# Shaping a minibinder against ribosomal protein uS5

An arginine stands on a strand of the target, a long, positively charged side chain beside a patch of valines and phenylalanines, with a helix running nearby. The target is small ribosomal subunit protein uS5 from a Chloroflexota bacterium, and the design is a minibinder of 86 residues. Every structure and effect described here is a model's prediction, and none has been tested in the laboratory.

Target sequence: MGGGRYSSGERSELADRVVRVNRVAKVVKGGRKFSFSALIVVGDMNGRVGAGIGKAREVTEAIRKGMEVAKRNMITVPMVGTTIPHEVRLKWGAARIMLKPAAPGTGVISGGAMRAVIETAGIKDILTKSHGTNNPINTVRATLAALQQLKTAQQVAELRGKDMEQMVGKRLAAAYSQSSPQGGGGAEGAGVAAPAAGGARG

Starting binder: QKSRYKKAYKELKELAKYLEKQEDKSEEAMELLIAIAQLMYAIKTGKFGERPETKKAIKKLMDKMKKFKDKKIKKVRKFLEKIYSQ

Backbone model:
Amino acid sequence: MGGGRYSSGERSELADRVVRVNRVAKVVKGGRKFSFSALIVVGDMNGRVGAGIGKAREVTEAIRKGMEVAKRNMITVPMVGTTIPHEVRLKWGAARIMLKPAAPGTGVISGGAMRAVIETAGIKDILTKSHGTNNPINTVRATLAALQQLKTAQQVAELRGKDMEQMVGKRLAAAYSQSSPQGGGGAEGAGVAAPAAGGARG
Amino acid sequence: QKSRYKKAYKELKELAKYLEKQEDKSEEAMELLIAIAQLMYAIKTGKFGERPETKKAIKKLMDKMKKFKDKKIKKVRKFLEKIYSQ
Repeated sequence: MGGGRYSSGERSELADRVVRVNRVAKVVKGGRKFSFSALIVVGDMNGRVGAGIGKAREVTEAIRKGMEVAKRNMITVPMVGTTIPHEVRLKWGAARIMLKPAAPGTGVISGGAMRAVIETAGIKDILTKSHGTNNPINTVRATLAALQQLKTAQQVAELRGKDMEQMVGKRLAAAYSQSSPQGGGGAEGAGVAAPAAGGARG
Repeated sequence: QKSRYKKAYKELKELAKYLEKQEDKSEEAMELLIAIAQLMYAIKTGKFGERPETKKAIKKLMDKMKKFKDKKIKKVRKFLEKIYSQ
């Protein structure tokens, strides 16, 4: 139990979901030949998730191949607690994807294929919409693309601070920052000694 | 010793081949094939050892097998039940 998790030999503690398997009949001389196409999602339930398609004559081999592709294509998803840092809207071909942060306890509000990606990534609370396609391959790809657009909470804080300075100038931005936390606030280090907390340092 | 899981893997592979040759293309038959493949993957990834993921996959497969009256499916289900109950 503990030894496998602790040891350097641990390699496959990934969760996996088989989103869809299609059996494709190909008519050849002498009868029918079947192949399988498997859409697989893998992830660590902790911010890493990927997807892949495997094709083979046997269903088990198609799934194995899909899992290997998914492992190679894993992305890192920025998270804030149990949810995502900010809203994303994405158009991917005919698919229109919307992801919104949600409070703890909301759960994953999502349809099938999108849900597989989100849950396997480890997101516990999120609101989603998916429109414009019933194709699970496109839905999975669009979901991953939308997740790749997410910025870390620190990156969001830096962008907000920068935008405020450009809009109102440094003097006014400093005053405004004193009345609210700077930039949505990563850990505030020991600040510059001023009559108010630190000013706009970024 | 890994003998029960090794035997389970072989039986599942043969069952999958048998089911792939059937003309039944129902959603239930496809779901069964998927569950078989998922258990085979779990067994191999666990190097034929006992793991929680493997037991979950066994349970999932056994539940799906209950919907079928095929003798080969029943035989494999009973074998899996013995592994699961340990």

Each mutant carries one swap in the binder and is compared with the running best, initially the starting design. That design has no reliable placement on the target, so its contacts are unknown.

## The binder's second helix

The predicted effect of A37L on affinity is detrimental. Leucine adds bulk to the second helix and may crowd its surroundings, but neither version docks clearly enough to show this.

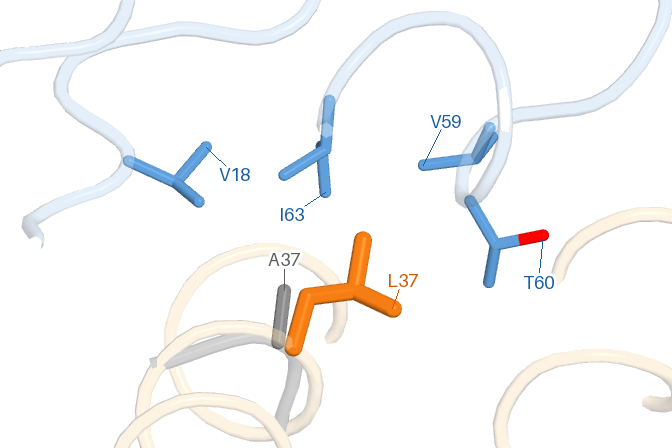
A37L near target V18, V59, T60 and I63, with the old binder overlaid on the new pose; the old side chain is gray, the new one orange and target residues blue. Throughout, dashed lines are the polar contacts of just the one model drawn; the text goes by what most predictions agree on, which may be fewer bonds.

Once L33F is made, one turn earlier, the modelled interaction is undermined. A rigid aromatic ring replaces a branched aliphatic chain, so hydrophobicity alone seems insufficient here.

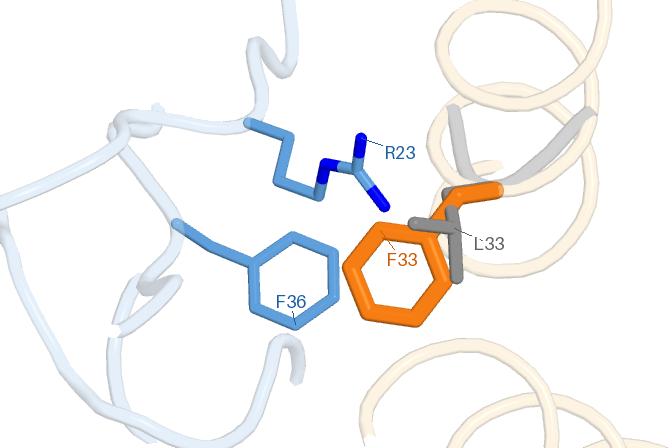
L33F with target R23 and F36, the old binder overlaid on the new pose.

When L33R is introduced instead, predicted binding is weakened. Arginine brings length and charge to a nonpolar position, and the binder's placement remains uncertain.

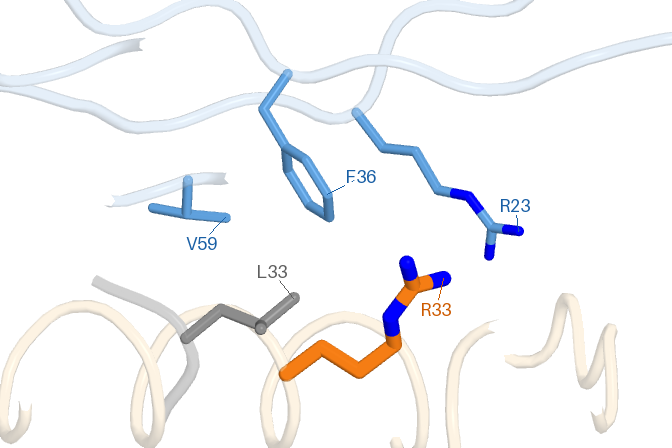
L33R beside target R23, F36 and V59.

The computed effect of L33A is also detrimental. Alanine suits a helix well, which suggests that the cost lies in losing leucine's nonpolar surface.

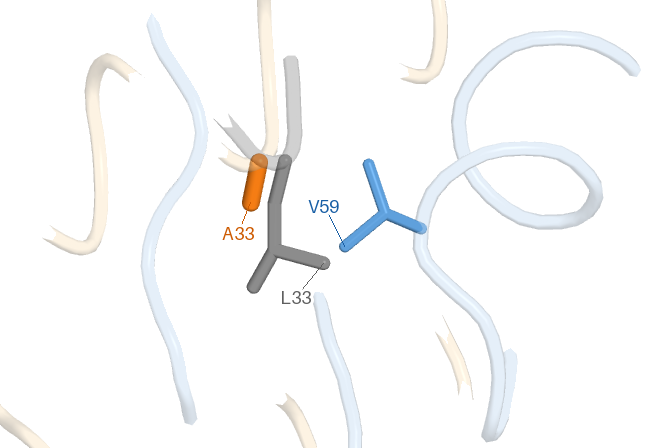
L33A beside target V59.

With M30S made, the interaction is expected to be preserved. A long nonpolar side chain in the second helix becomes small and polar, and there are no dependable contacts to explain the tolerance. Methionine stays.

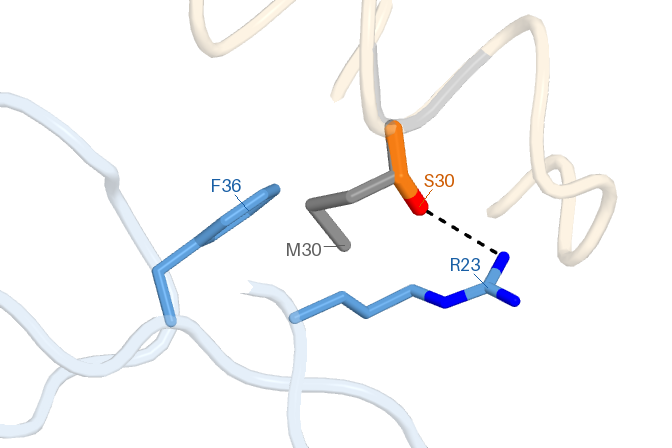
M30S with target R23 and F36, the old binder overlaid on the new pose.

Introducing L33Q weakens modelled binding. Glutamine is roughly leucine's size but ends in a polar amide, so size alone does not appear to be enough either.

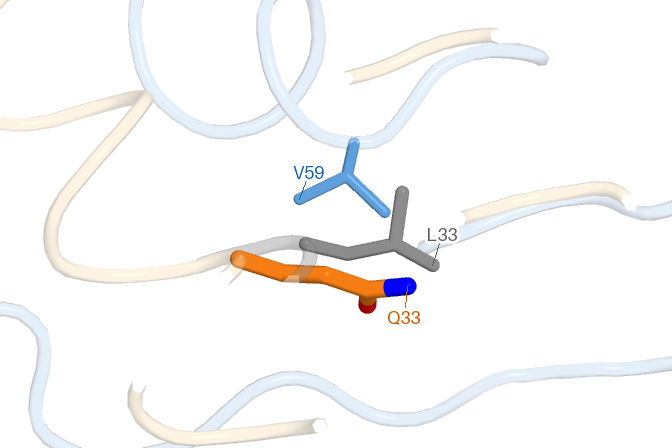
L33Q beside target V59.

## The first helix and the loop

No effect on affinity is expected from K17A. It removes a positive charge from the binder's first helix without settling the pose, and it is not kept.

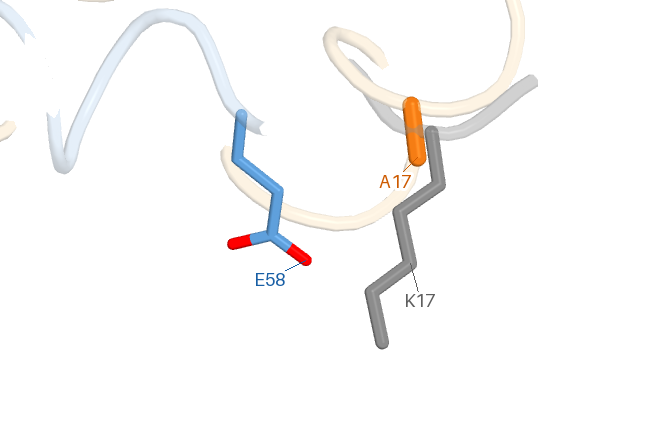
K17A beside target E58.

Once D24N is made in the loop, the predicted interaction stays about as in the running best. Asparagine keeps aspartate's shape without its charge, hinting that this charge matters little in the starting design.

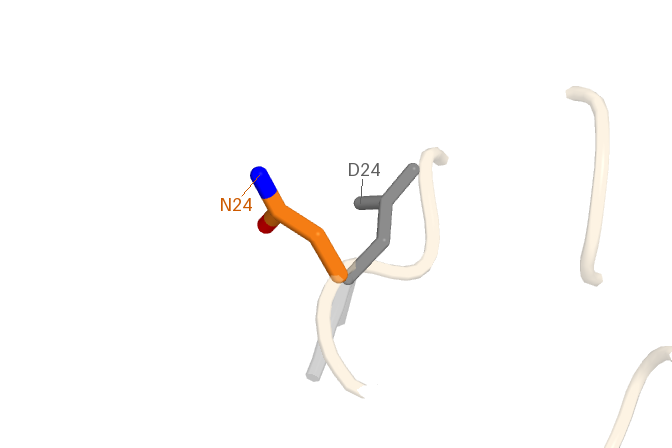
D24N, with no target residue close enough to draw.

## Along the second helix and its adjoining loop

When L33S is introduced, computed binding is weakened. Serine is small, polar and less favorable in a helix, and without a trustworthy pose these possible costs cannot be separated.

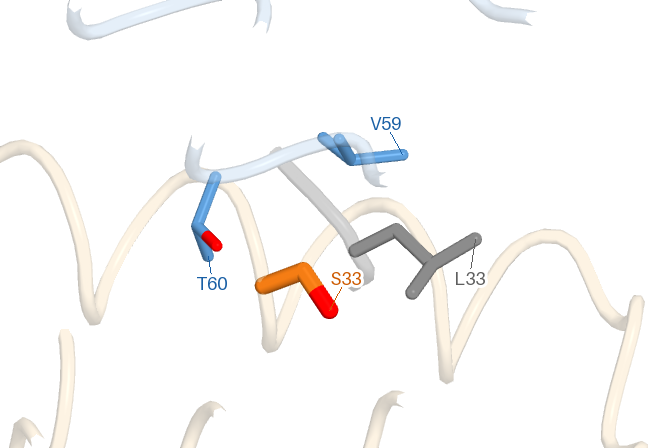
L33S beside target V59 and T60.

For Y41F, the predicted effect on affinity is neutral. This second-helix position loses its hydroxyl and keeps its ring, docking remains unresolved, and the starting design is still the running best.

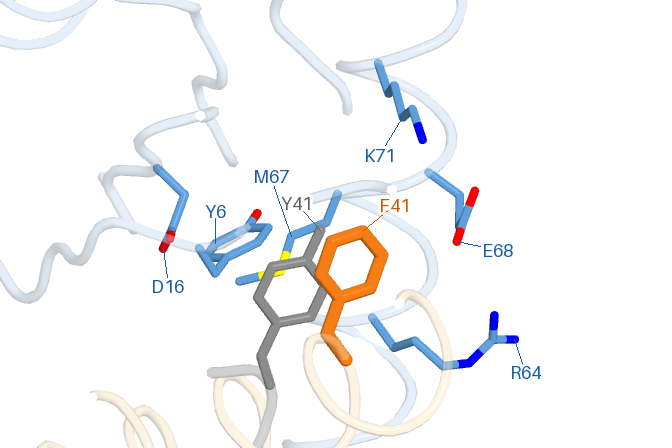
Y41F among target Y6, D16, R64, M67, E68 and K71.

Once Q22A is made, the modelled interaction is greatly strengthened. The binder now takes a definite position, yet its new loop residue A22 has no consistent contact with the target, so direct contacts do not explain the gain. Perhaps alanine favors a loop shape that presents the helices better. This mutant becomes the running best.

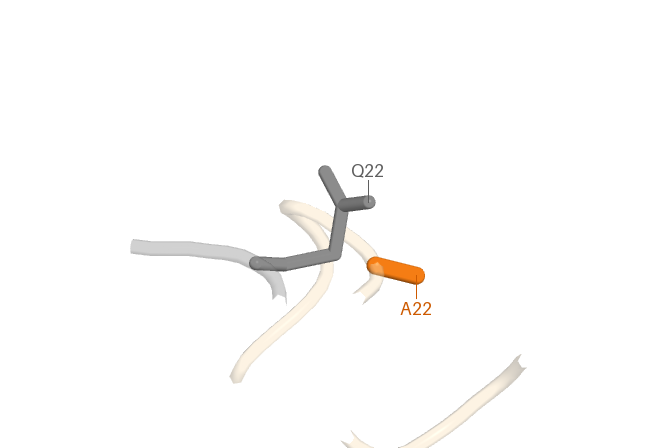
Q22A, with no target residue near enough to show.

## The hydrophobic face

When A37T is introduced into this new running best, predicted binding is weakened. Binder A37 rests against T60 and I63 of the target helix, whereas the threonine mutant has no clear placement. Together with A37L, this suggests a close fit with little room beyond a methyl group.

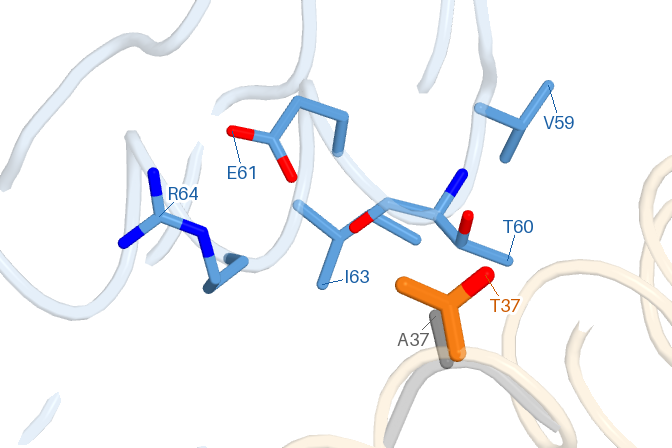
A37T overlaid on the earlier pose, with target V59, T60, E61, I63 and R64.

The expected effect of I34F on affinity is strongly detrimental. Binder I34 nestles against target V18, V21 and I63, bridging strand and helix. With phenylalanine the defined pose is lost, probably because a broad ring fits poorly among these branched side chains.

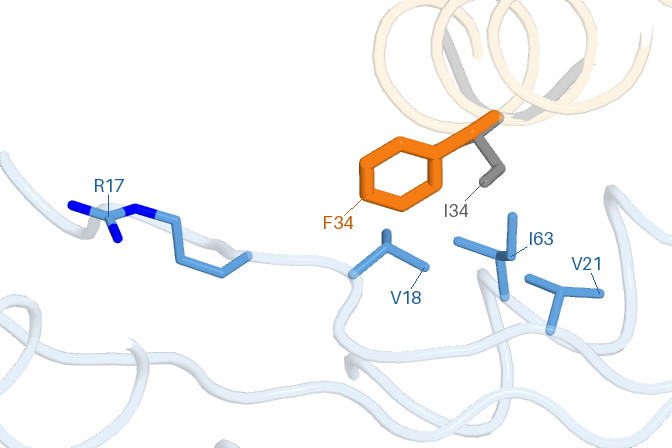
I34F overlaid on the earlier pose, with target R17, V18, V21 and I63.

## Where the target helix begins

Once E20V is made in the first helix, the computed interaction is undermined. Binder E20 lies against target E58 and V59 and hydrogen-bonds to the V59 backbone. Valine's side chain cannot form that bond, and it touches target R23 instead, in a different binding arrangement.

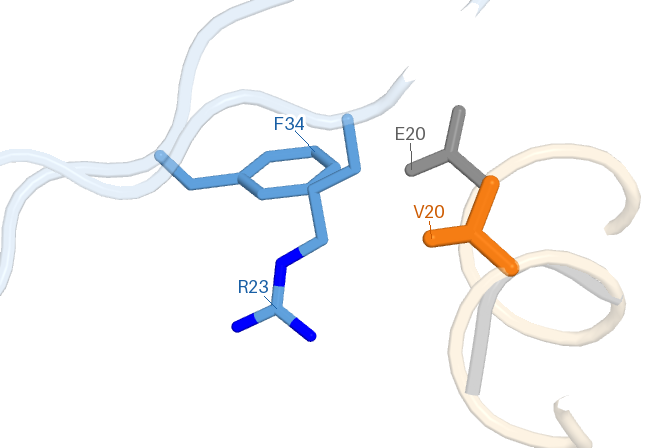
E20V with target R23 and F34, the old binder overlaid on the new pose.

When E20R is introduced, predicted binding is greatly weakened and no reliable pose remains. Exposed backbone NH groups at the start of a helix welcome an acceptor such as glutamate. Neither valine nor arginine offers one in its side chain, which may explain both losses.

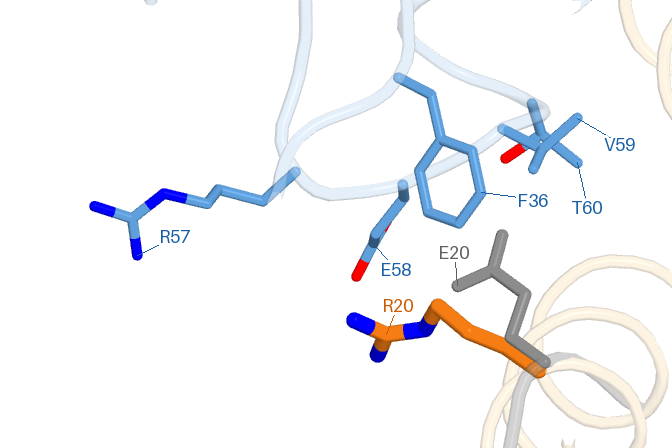
E20R overlaid on the earlier pose, with target F36, R57, E58, V59 and T60.

## Across the target's helix and strands

The modelled effect of Y41M on affinity is strongly beneficial. Binder Y41 leans on target R64 and M67 and hydrogen-bonds to E68 and K71. Methionine gives up those bonds and settles against target T60, I63 and M67. Its flexible chain may follow this surface better than a ring, consistent with the neutral Y41F, although that swap was made in the starting design.

Other contacts shift too. The backbone of binder E20 gains a hydrogen bond to target R23, binder I34 and A37 lose touch with target I63, and binder Q38 loses its hydrogen bond to target D16. A design can therefore shed hydrogen bonds and still fare better. Y41M joins Q22A in the running best.

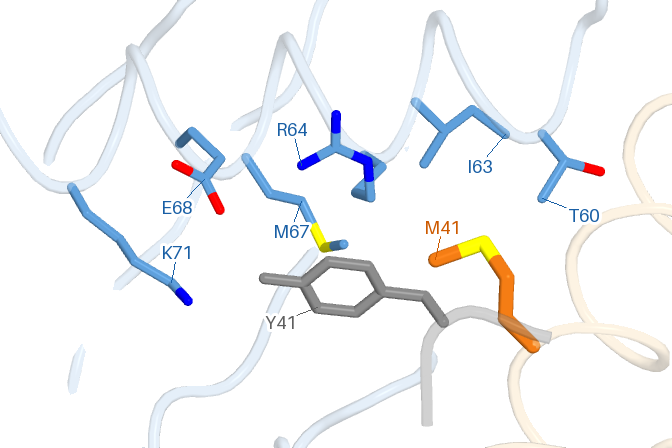
Y41M among target T60, I63, R64, M67, E68 and K71.

Once L33F is made in this background, the predicted interaction is severely undermined. Binder L33 sits against target F36 and V59, while the mutant no longer docks convincingly. A snug nonpolar site would account for the poor showing of larger, smaller and polar replacements alike.

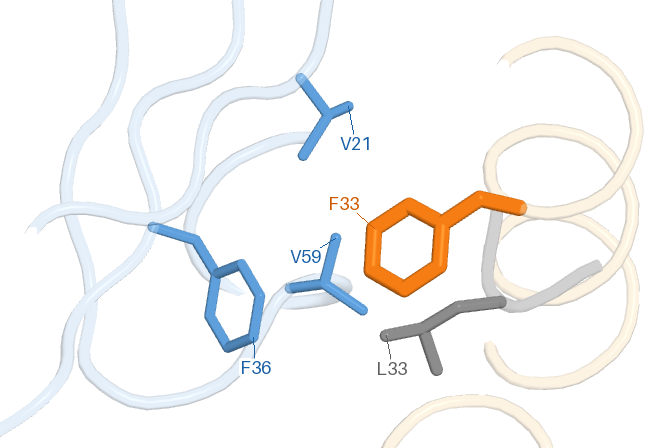
L33F beside target V21, F36 and V59.

When K25F is introduced into the loop, computed binding is improved. Binder K25 holds a positive charge close to target R23, whereas phenylalanine lies against that arginine. Relief of repulsion and the attraction between a ring and a cation could both contribute. The backbone of binder A22 also gains a hydrogen bond to target R23, and binder M30 gains contact with target N22. The swap is kept.

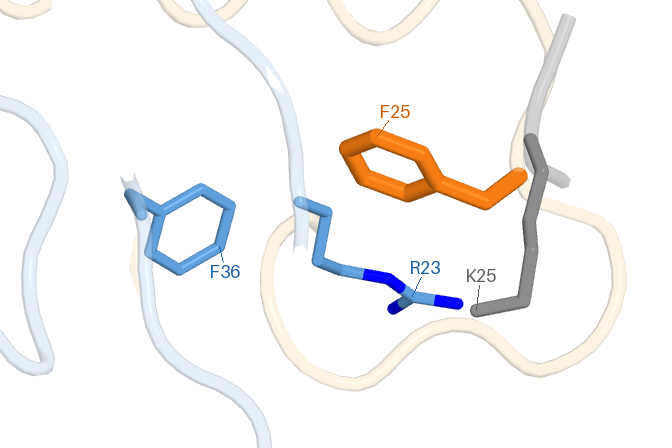
K25F beside target R23 and F36.

## The whole interface

The best design overall combines Q22A, Y41M and K25F. It is predicted to bind far better than the start, through a confidently modelled interface.

Final binder: QKSRYKKAYKELKELAKYLEKAEDFSEEAMELLIAIAQLMMAIKTGKFGERPETKKAIKKLMDKMKKFKDKKIKKVRKFLEKIYSQ

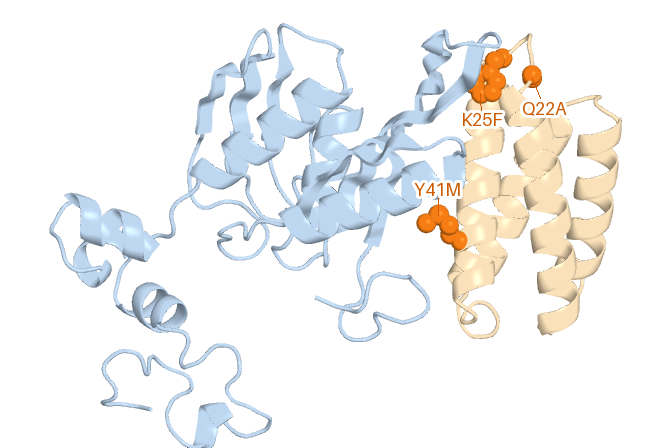
The final complex, with the target pale blue, the binder pale orange and side chains that differ from the start as orange spheres.

The predictions favor a closely fitted nonpolar face on the binder's second helix. L33 meets target F36 and V59, I34 meets target V18 and V21, and the small A37 sits against target V59 and T60. A flexible methionine at 41 covers target I63 and M67. Binder M30 spans target V21, N22, R23 and F36, and binder M40 touches target T60, though the swaps do not establish that either must be methionine.

Beside that face, the models favor glutamate at binder position 20, bonded to the backbone of target V59, and alanine at 22. Target R23 is best served by an aromatic ring at binder position 25, together with hydrogen bonds from the binder backbone at 20 and 22.

On the binder, the predictions argue against replacing L33 or E20, putting a ring at 34, enlarging 37, or leaving a positive charge next to target R23.